Minibinder design against a Streptococcus putative plasmid stabilisation system protein

The target is a putative plasmid stabilisation system protein from Streptococcus, or possibly one domain of it.

Target sequence: MAYDIYISNKAEQDLDEIYNYYLTEFSHSSAQKVIESLQSAISILEISPEGYVDFDDRVGRKLFPEGQLRMIPSKHFIVFYLIRQSRVDILRIRSTKTDYLNDLENLFNNIL

Starting minibinder: DDDDDDDANLTSWERWKRAYAVVQRIADASPNAEEAAEIFARVRAAYRARRSAESVRYLRRIFSTYLTGAQVRERRERRRRGRGGGRRRR

Co-folded model of the target and the binder:
Amino acid sequence: MAYDIYISNKAEQDLDEIYNYYLTEFSHSSAQKVIESLQSAISILEISPEGYVDFDDRVGRKLFPEGQLRMIPSKHFIVFYLIRQSRVDILRIRSTKTDYLNDLENLFNNIL
Amino acid sequence: DDDDDDDANLTSWERWKRAYAVVQRIADASPNAEEAAEIFARVRAAYRARRSAESVRYLRRIFSTYLTGAQVRERRERRRRGRGGGRRRR
Repeated sequence: MAYDIYISNKAEQDLDEIYNYYLTEFSHSSAQKVIESLQSAISILEISPEGYVDFDDRVGRKLFPEGQLRMIPSKHFIVFYLIRQSRVDILRIRSTKTDYLNDLENLFNNIL
Repeated sequence: DDDDDDDANLTSWERWKRAYAVVQRIADASPNAEEAAEIFARVRAAYRARRSAESVRYLRRIFSTYLTGAQVRERRERRRRGRGGGRRRR
């Protein structure tokens, strides 16, 4: 059974900012590679969205009552997503350097 | 034009991926990172303004104007010669 993947407005902005940062600070090739890496990680959620870290469990409370909030950790980025029935919503994509646990209000403010 | 019908069934993630593919074609054809970033910012602004299946078609029309192979290759060659000549040796 496959999940439909949706992306929030804020996560689109996050991806745009990541692409632009790599394009201007490094190269077109670096920007292309980072976006393709994120696309590949997100594509896995179509089939296996429950294989990554449970973020509600990590923060000790349920932030979105209508679904399971999870994250894909990687070396440079964390992808936050919400599982609801047969859909997955990509909520935010943040640098691993972000203190996201101390900034939860800003992390998910006005997301859904 | 079958693209319109296909876009109606796309999720927001699928639409983003299609918009990114167009951005990637522009970046591949651009002579330098500054031009690619400027075009990306303009495309991004246009995409945000619409955020629909029509946005993907709109982006394709903008890119058709900017990404004709002859026009972009000519701009790349002129800009490379005028910018990269004796000024920066990499």

All structures here are computed, as is every verdict on whether a change strengthens, weakens or preserves binding; nothing is measured.

Step 1 makes Y20K, A36L and F40Y in the starting binder. Tyr20, in the first helix, lies against the target's Tyr19 and Ile35. In the second helix, Ala36 grazes target Leu23, and Phe40 rests on target Asp16 and Tyr19. Bearing these substitutions, the binder is predicted to bind the target far less strongly. No reliable complex emerges. Lysine may be a poor replacement for a ring on this hydrophobic patch, though any of the three could be responsible.

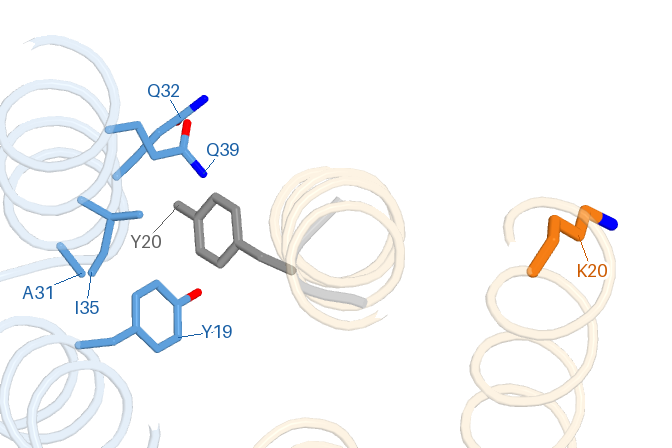
Y20K laid onto the earlier pose near target Tyr19 and Ile35, with the old side chain gray, the new one orange and target residues blue. Only one of the repeated predictions is pictured each time, with dashes for its possible hydrogen bonds; some don't hold up in repeat predictions, and the text doesn't count them.

Step 2 combines K17E, A33K and Y47E. The binder's Lys17 is in faint contact with target Gln39 and Glu46, its Ala33 skims Leu23, and its Tyr47 leans on Glu12. In this binder, the combination sharply reduces predicted binding. The model cannot place the variant with confidence. Both new glutamates would sit near target glutamates, so charge repulsion is a plausible cause.

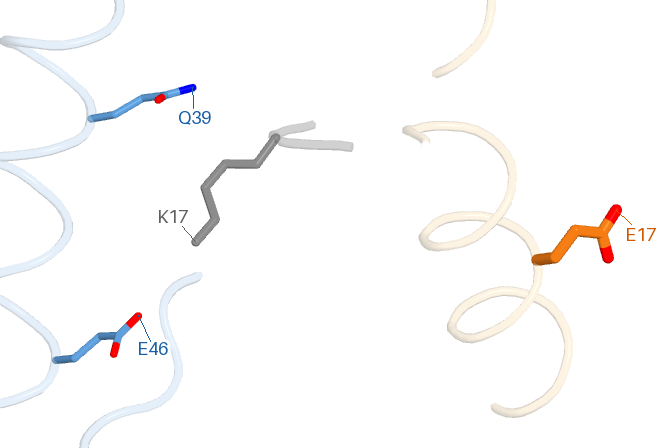
K17E overlaid on the earlier pose, with target Gln39 and Glu46.

Step 3 pairs Y20H with Q24E in the first helix, where Tyr20 contacts the target's Tyr19 and Ile35, and Gln24 its Gln32. The binder with this pair is a stronger predicted hit, and it becomes the running best. His20 keeps the tyrosine's partners, while Glu24 lies against target Tyr19 and His28 and hydrogen bonds to both. Elsewhere, binder Thr11 lets go of target Asp4, and Phe40 of Asp16. The new hydrogen bonds probably explain the gain, although neither substitution is tested alone.

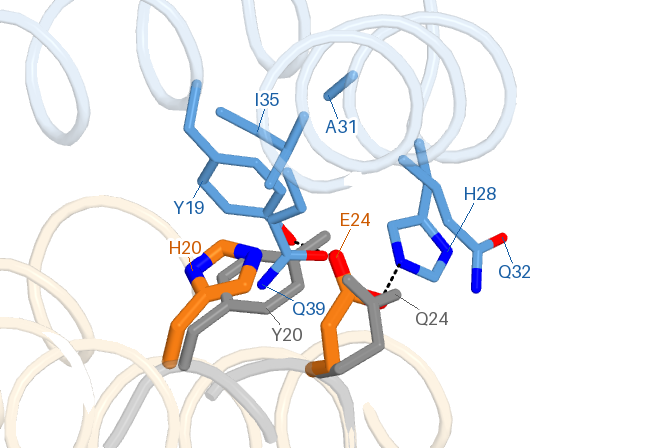
Q24E and Y20H, with target Tyr19, His28, Gln32 and Ile35.

Step 4 introduces A27D, R44Y and R48L. Binder Ala27 just reaches the target's His28. Arg44 and Arg48, in the second helix, form salt bridges with target Asp16, and Arg48 also touches Glu12. With these substitutions, the binder is expected to bind much less strongly. Its position on the target becomes uncertain. Removing positive charges opposite an acidic patch could account for this, as could the aspartate at 27.

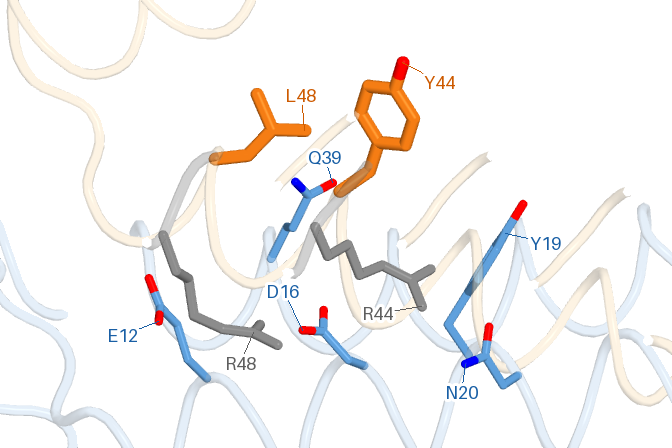
R48L and R44Y laid onto the earlier pose, with target Glu12 and Asp16.

Step 5 tries T11V, S12L and F40W. The binder's Thr11 and Ser12, at the start of the first helix, hydrogen bond to the backbone of a target strand, at Ile5 and Ile7 respectively. Thr11 also rests on target Tyr6, while Phe40 now only brushes Tyr19 and Leu23. Together, the substitutions greatly reduce computed binding. No trustworthy pose is found. Valine and leucine lack hydroxyls to offer the strand, which may be the problem, but the bulkier tryptophan cannot be excluded.

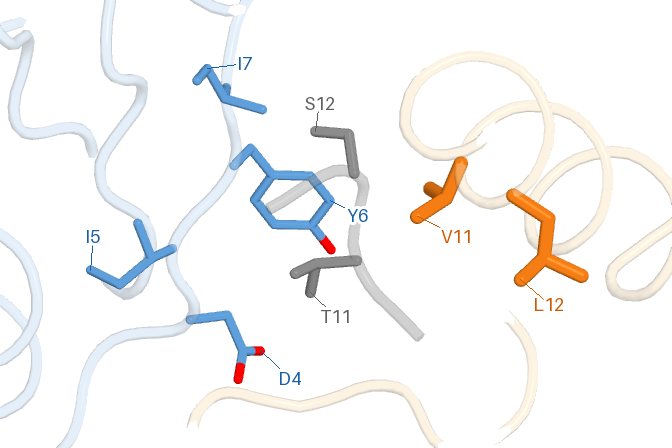
T11V and S12L overlaid on the earlier pose, with target Asp4, Ile5, Tyr6 and Ile7.

Step 6 makes H20D and R48T. Binder His20 sits on the target's Tyr19 and Ile35, and Arg48 touches its Glu12 and pairs with its Asp16. This variant is a far weaker predicted hit than the running best. It has no dependable placement. Putting a charge on a hydrophobic patch and removing a salt bridge could each contribute.

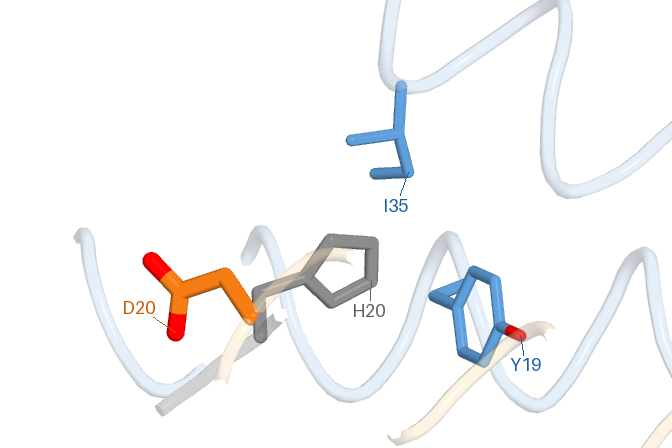
H20D laid onto the earlier pose, with target Tyr19 and Ile35.

Step 7 is the single substitution D28T, at a first-helix position that makes glancing contact with the target's His28. Bearing it, the binder is predicted to bind with about the same strength, so Asp28 stays. Threonine makes the same marginal contact, suggesting that little depends on this side chain.

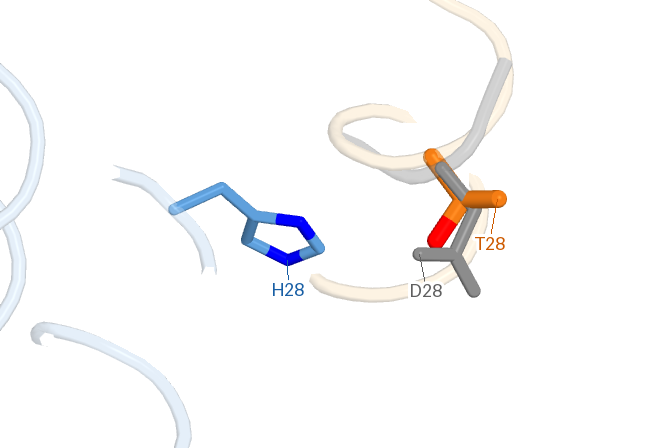
D28T beside target His28.

Step 8 tests H20N alone, replacing the binder ring that lies on target Tyr19 and Ile35. In this binder, H20N reduces predicted binding. The complex is no longer modelled confidently. Asparagine can mimic some of histidine's hydrogen bonding but not its flat aromatic face, so the ring is probably what matters.

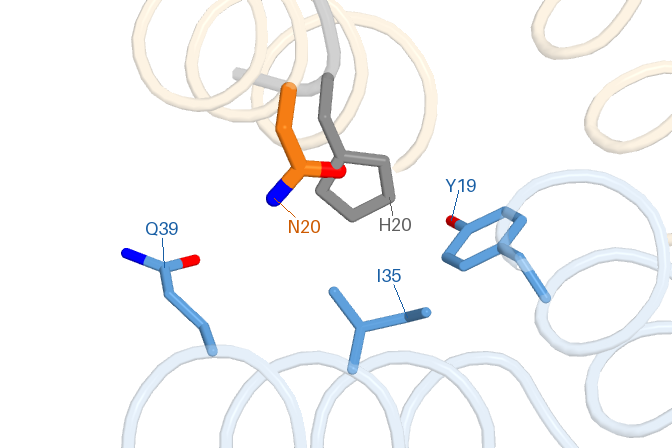
H20N, with target Tyr19, Ile35 and Gln39.

Step 9 makes G69A in the binder's third helix, where Gly69 has no consistent contact with the target. The binder with G69A is a far stronger predicted hit and takes over as the running best. The new methyl group rests on target Leu23, and the pose shifts. Binder Tyr58 now touches and hydrogen bonds to target Glu12, and Thr11 regains Asp4, while Trp16 gives up Glu12 and Asp16. Alanine favors a helix more than glycine does, so it probably steadies the third helix as well as adding a hydrophobic contact.

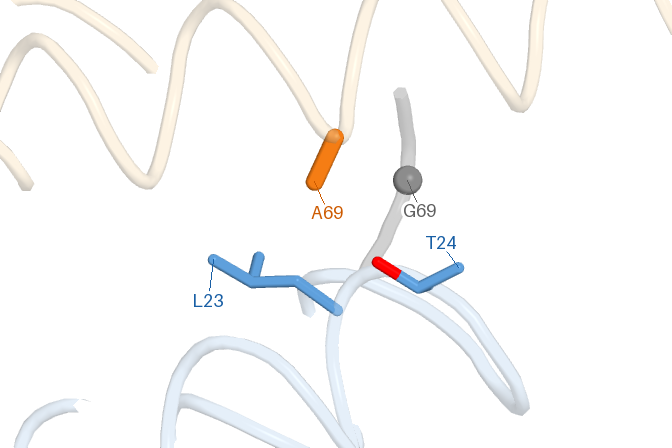
G69A with target Leu23 and Thr24, the old binder laid onto the new pose.

Step 10 pairs E24I with T65S. Binder Glu24 hydrogen bonds to the target's Tyr19 and His28 and touches Gln32, while Thr65, in the third helix, nestles against its Tyr19 and Asn20. Carrying both substitutions, the binder is expected to bind far less strongly. Ile24 touches Tyr19 but cannot make the hydrogen bonds, and Ser65 trades its packing for a hydrogen bond to Asn20. Binder Ala27 also leaves target His28, and Ile62 leaves Tyr19. Either substitution might loosen the fit around that tyrosine.

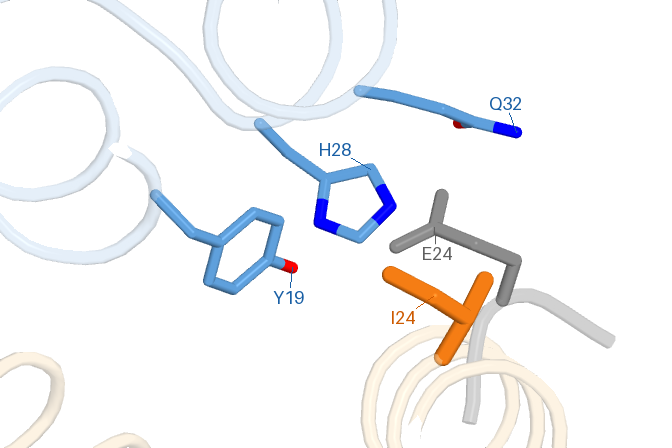
E24I, with target Tyr19, His28 and Gln32.

Step 11 combines H20Y, I62T and T65A. All three binder residues touch the target's Tyr19, with His20 also reaching Ile35, and Thr65 Asn20. In this binder, the set greatly reduces modelled binding. Tyr20 keeps the histidine's contacts, but Thr62 and Ala65 have no lasting ones. The pose shifts, restoring salt bridges from binder Arg44 and Arg48 to target Asp16 but breaking the hydrogen bond from Tyr58 to Glu12. The smaller third-helix side chains seem the likelier cause.

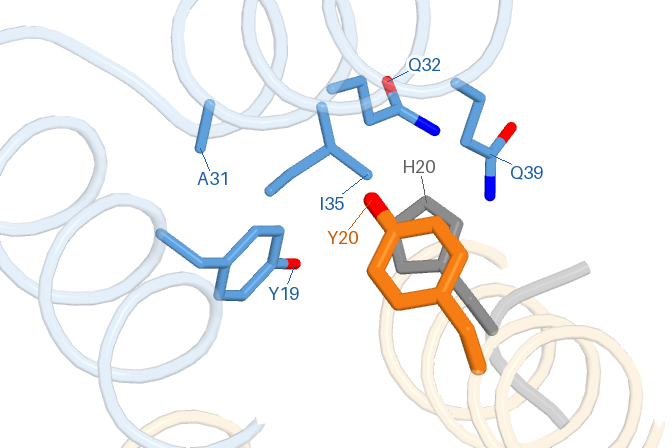
H20Y, with target Tyr19, Ile35 and Gln39.

Step 12 introduces A27D, D28Y and R73K. Binder Ala27 sits against the target's His28, which Asp28 only grazes, and Arg73 lightly touches target Leu23, Thr24 and Phe26. The variant is a much weaker predicted hit than the running best. No convincing complex results. Larger side chains at 27 and 28 may crowd target His28, though the contacts do not identify a cause.

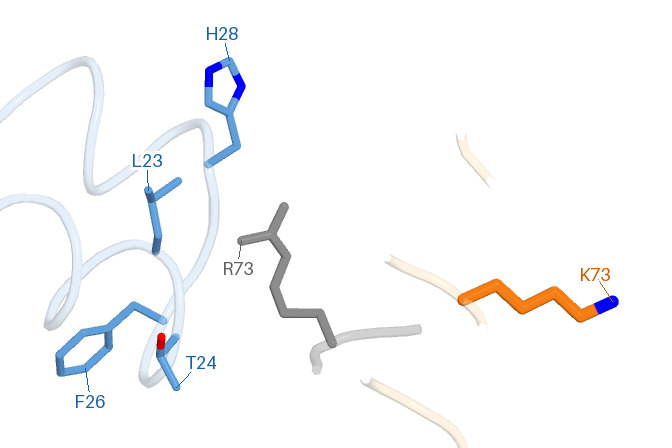
R73K overlaid on the earlier pose, with target Leu23, Thr24, Phe26 and His28.

Step 13 takes T65A by itself, shortening the binder side chain that meets target Tyr19 and Asn20. Bearing T65A, the binder is predicted to bind far less strongly. Ala65 holds neither contact, and farther along the helix Tyr58 loses its hydrogen bond to target Glu12 and Arg61 its packing there. Threonine's branched shape seems to help seat the whole third helix, and its removal could suffice to explain step 11.

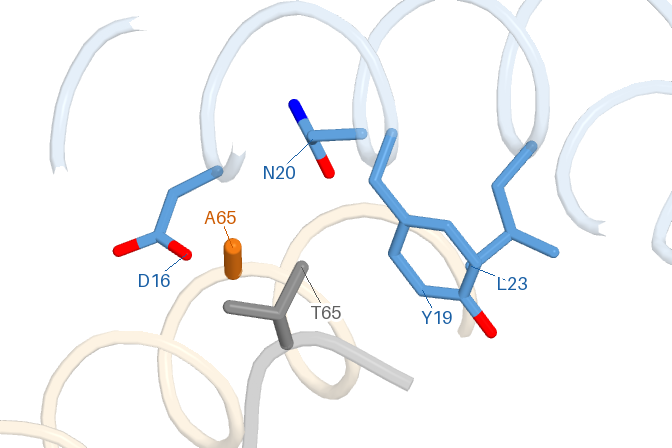
T65A, with target Asp16, Tyr19, Asn20 and Leu23.

Step 14 makes S12D, A27D and R76Y. Binder Ser12 hydrogen bonds to the backbone of target Ile7, and Ala27 touches His28. Arg76, in the third helix, bonds to the backbone of target Thr24 and forms a salt bridge with Glu25. These substitutions sharply reduce expected binding. The pose is unresolved. Losing the polar links at both ends of the interface is one explanation. A27D has also accompanied a large predicted loss each time, though never on its own.

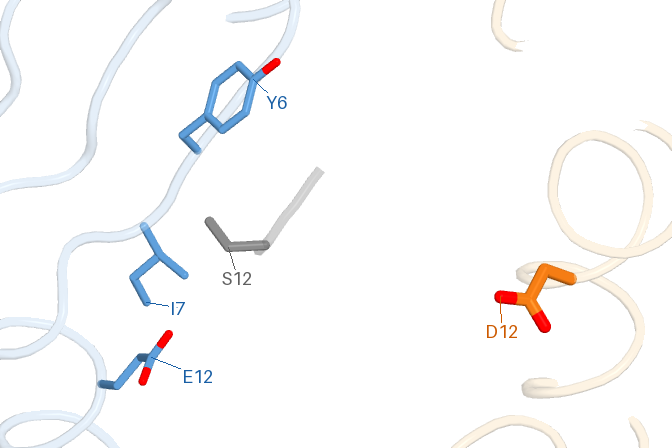
S12D laid onto the earlier pose, with target Tyr6, Ile7 and Glu12.

Step 15 pairs E24D with Y66R. Binder Glu24 hydrogen bonds to the target's Tyr19 and His28, and Tyr66, in the third helix, lies on its Leu23 and His28. The binder with this pair is a far weaker predicted hit. Asp24 keeps those hydrogen bonds and adds one to target Gln32, whereas Arg66 finds no stable partner. The pose moves, and binder Tyr58 loses its bond to target Glu12. The missing ring at 66 is the more probable cause.

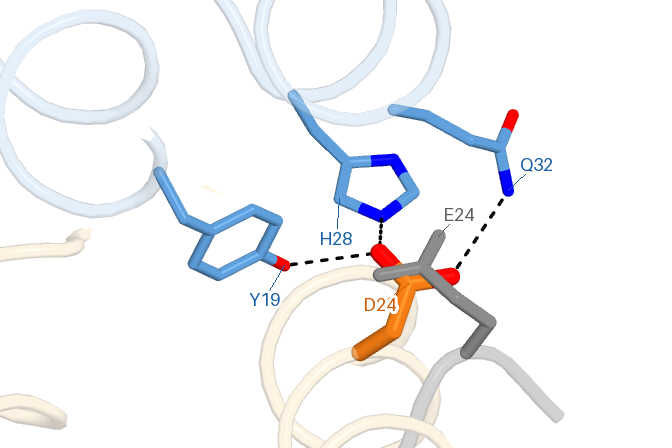
E24D, with target Tyr19, His28 and Gln32.

Step 16 combines P31K, Y66F and A69G. The binder's Pro31 is in a loop with no regular target contact, Tyr66 rests on target Leu23 and His28, and Ala69 on Leu23. With these substitutions, the binder is computed to bind much less strongly. Lys31 and Phe66 make no steady contact, Gly69 hardly reaches Leu23, and Tyr58 comes away from target Glu12. Undoing step 9 may be enough to explain this, so the value of the Tyr66 hydroxyl remains open.

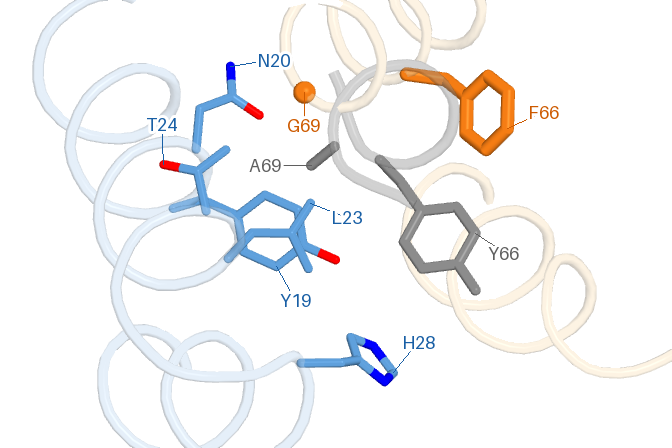
Y66F and A69G, with target Tyr19, Leu23 and His28.

Step 17 makes H20Y, A37R and T68R. Binder His20 contacts the target's Tyr19 and Ile35, while Ala37 and Thr68 have no steady partners. In this binder, the combination boosts predicted binding and is kept. Tyr20 extends the ring's reach to target Gln39, though binder Glu24 slips off Gln32. Neither arginine makes a lasting contact. The larger ring may be responsible, or the arginines may help through helix stability or attraction to the target's acidic residues; the step does not separate these effects.

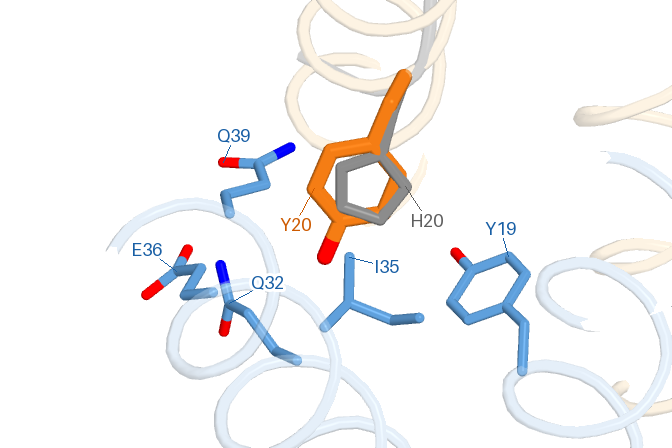
H20Y, with target Tyr19, Gln32, Ile35, Glu36 and Gln39.

The step 17 design is the best overall, with a confidently modelled interface and far stronger predicted binding than the start. It carries Q24E, A37R, T68R and G69A, with position 20 back at tyrosine.

Final sequence: DDDDDDDANLTSWERWKRAYAVVERIADASPNAEEAREIFARVRAAYRARRSAESVRYLRRIFSTYLRAAQVRERRERRRRGRGGGRRRR

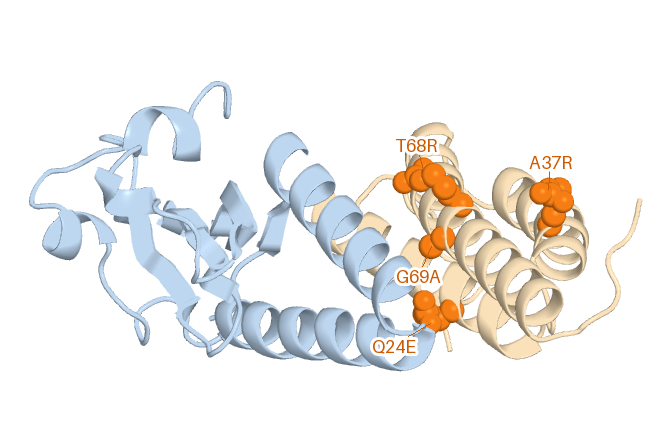
The final complex, with the target pale blue, the binder pale orange and side chains that differ from the start as orange spheres.

The predictions favor a binder that grips this target with its first and third helices. Thr11 and Ser12 hydrogen bond to the target's strand backbone. Trp13 and Trp16, never varied, cover a surface that includes target Leu15, Ile35 and Gln39. Binder position 20 favors an aromatic ring, tyrosine or histidine, against target Tyr19 and Ile35. Position 24 appears to suit a carboxylate that hydrogen bonds to target Tyr19 and His28.

In the third helix, the clearest predicted preferences are alanine over glycine at 69, facing target Leu23, and threonine over alanine at 65, facing Tyr19 and Asn20. Tyrosine at 66 also looks worth keeping. On either side, binder Tyr58 and Arg61 engage the target's acidic Glu12 and Asp16 patch, while Arg73 and Arg76 bond to its backbone at Leu23, Thr24 and Phe26, with Arg76 also pairing with Glu25.

The predictions argue against losing the ring at binder position 20, shrinking 65 or putting glycine at 69. Less certainly, since these changes come only in combinations, they disfavor aspartate at 27, new acidic residues opposite the target's glutamates, and removal of the hydroxyls at 11 and 12.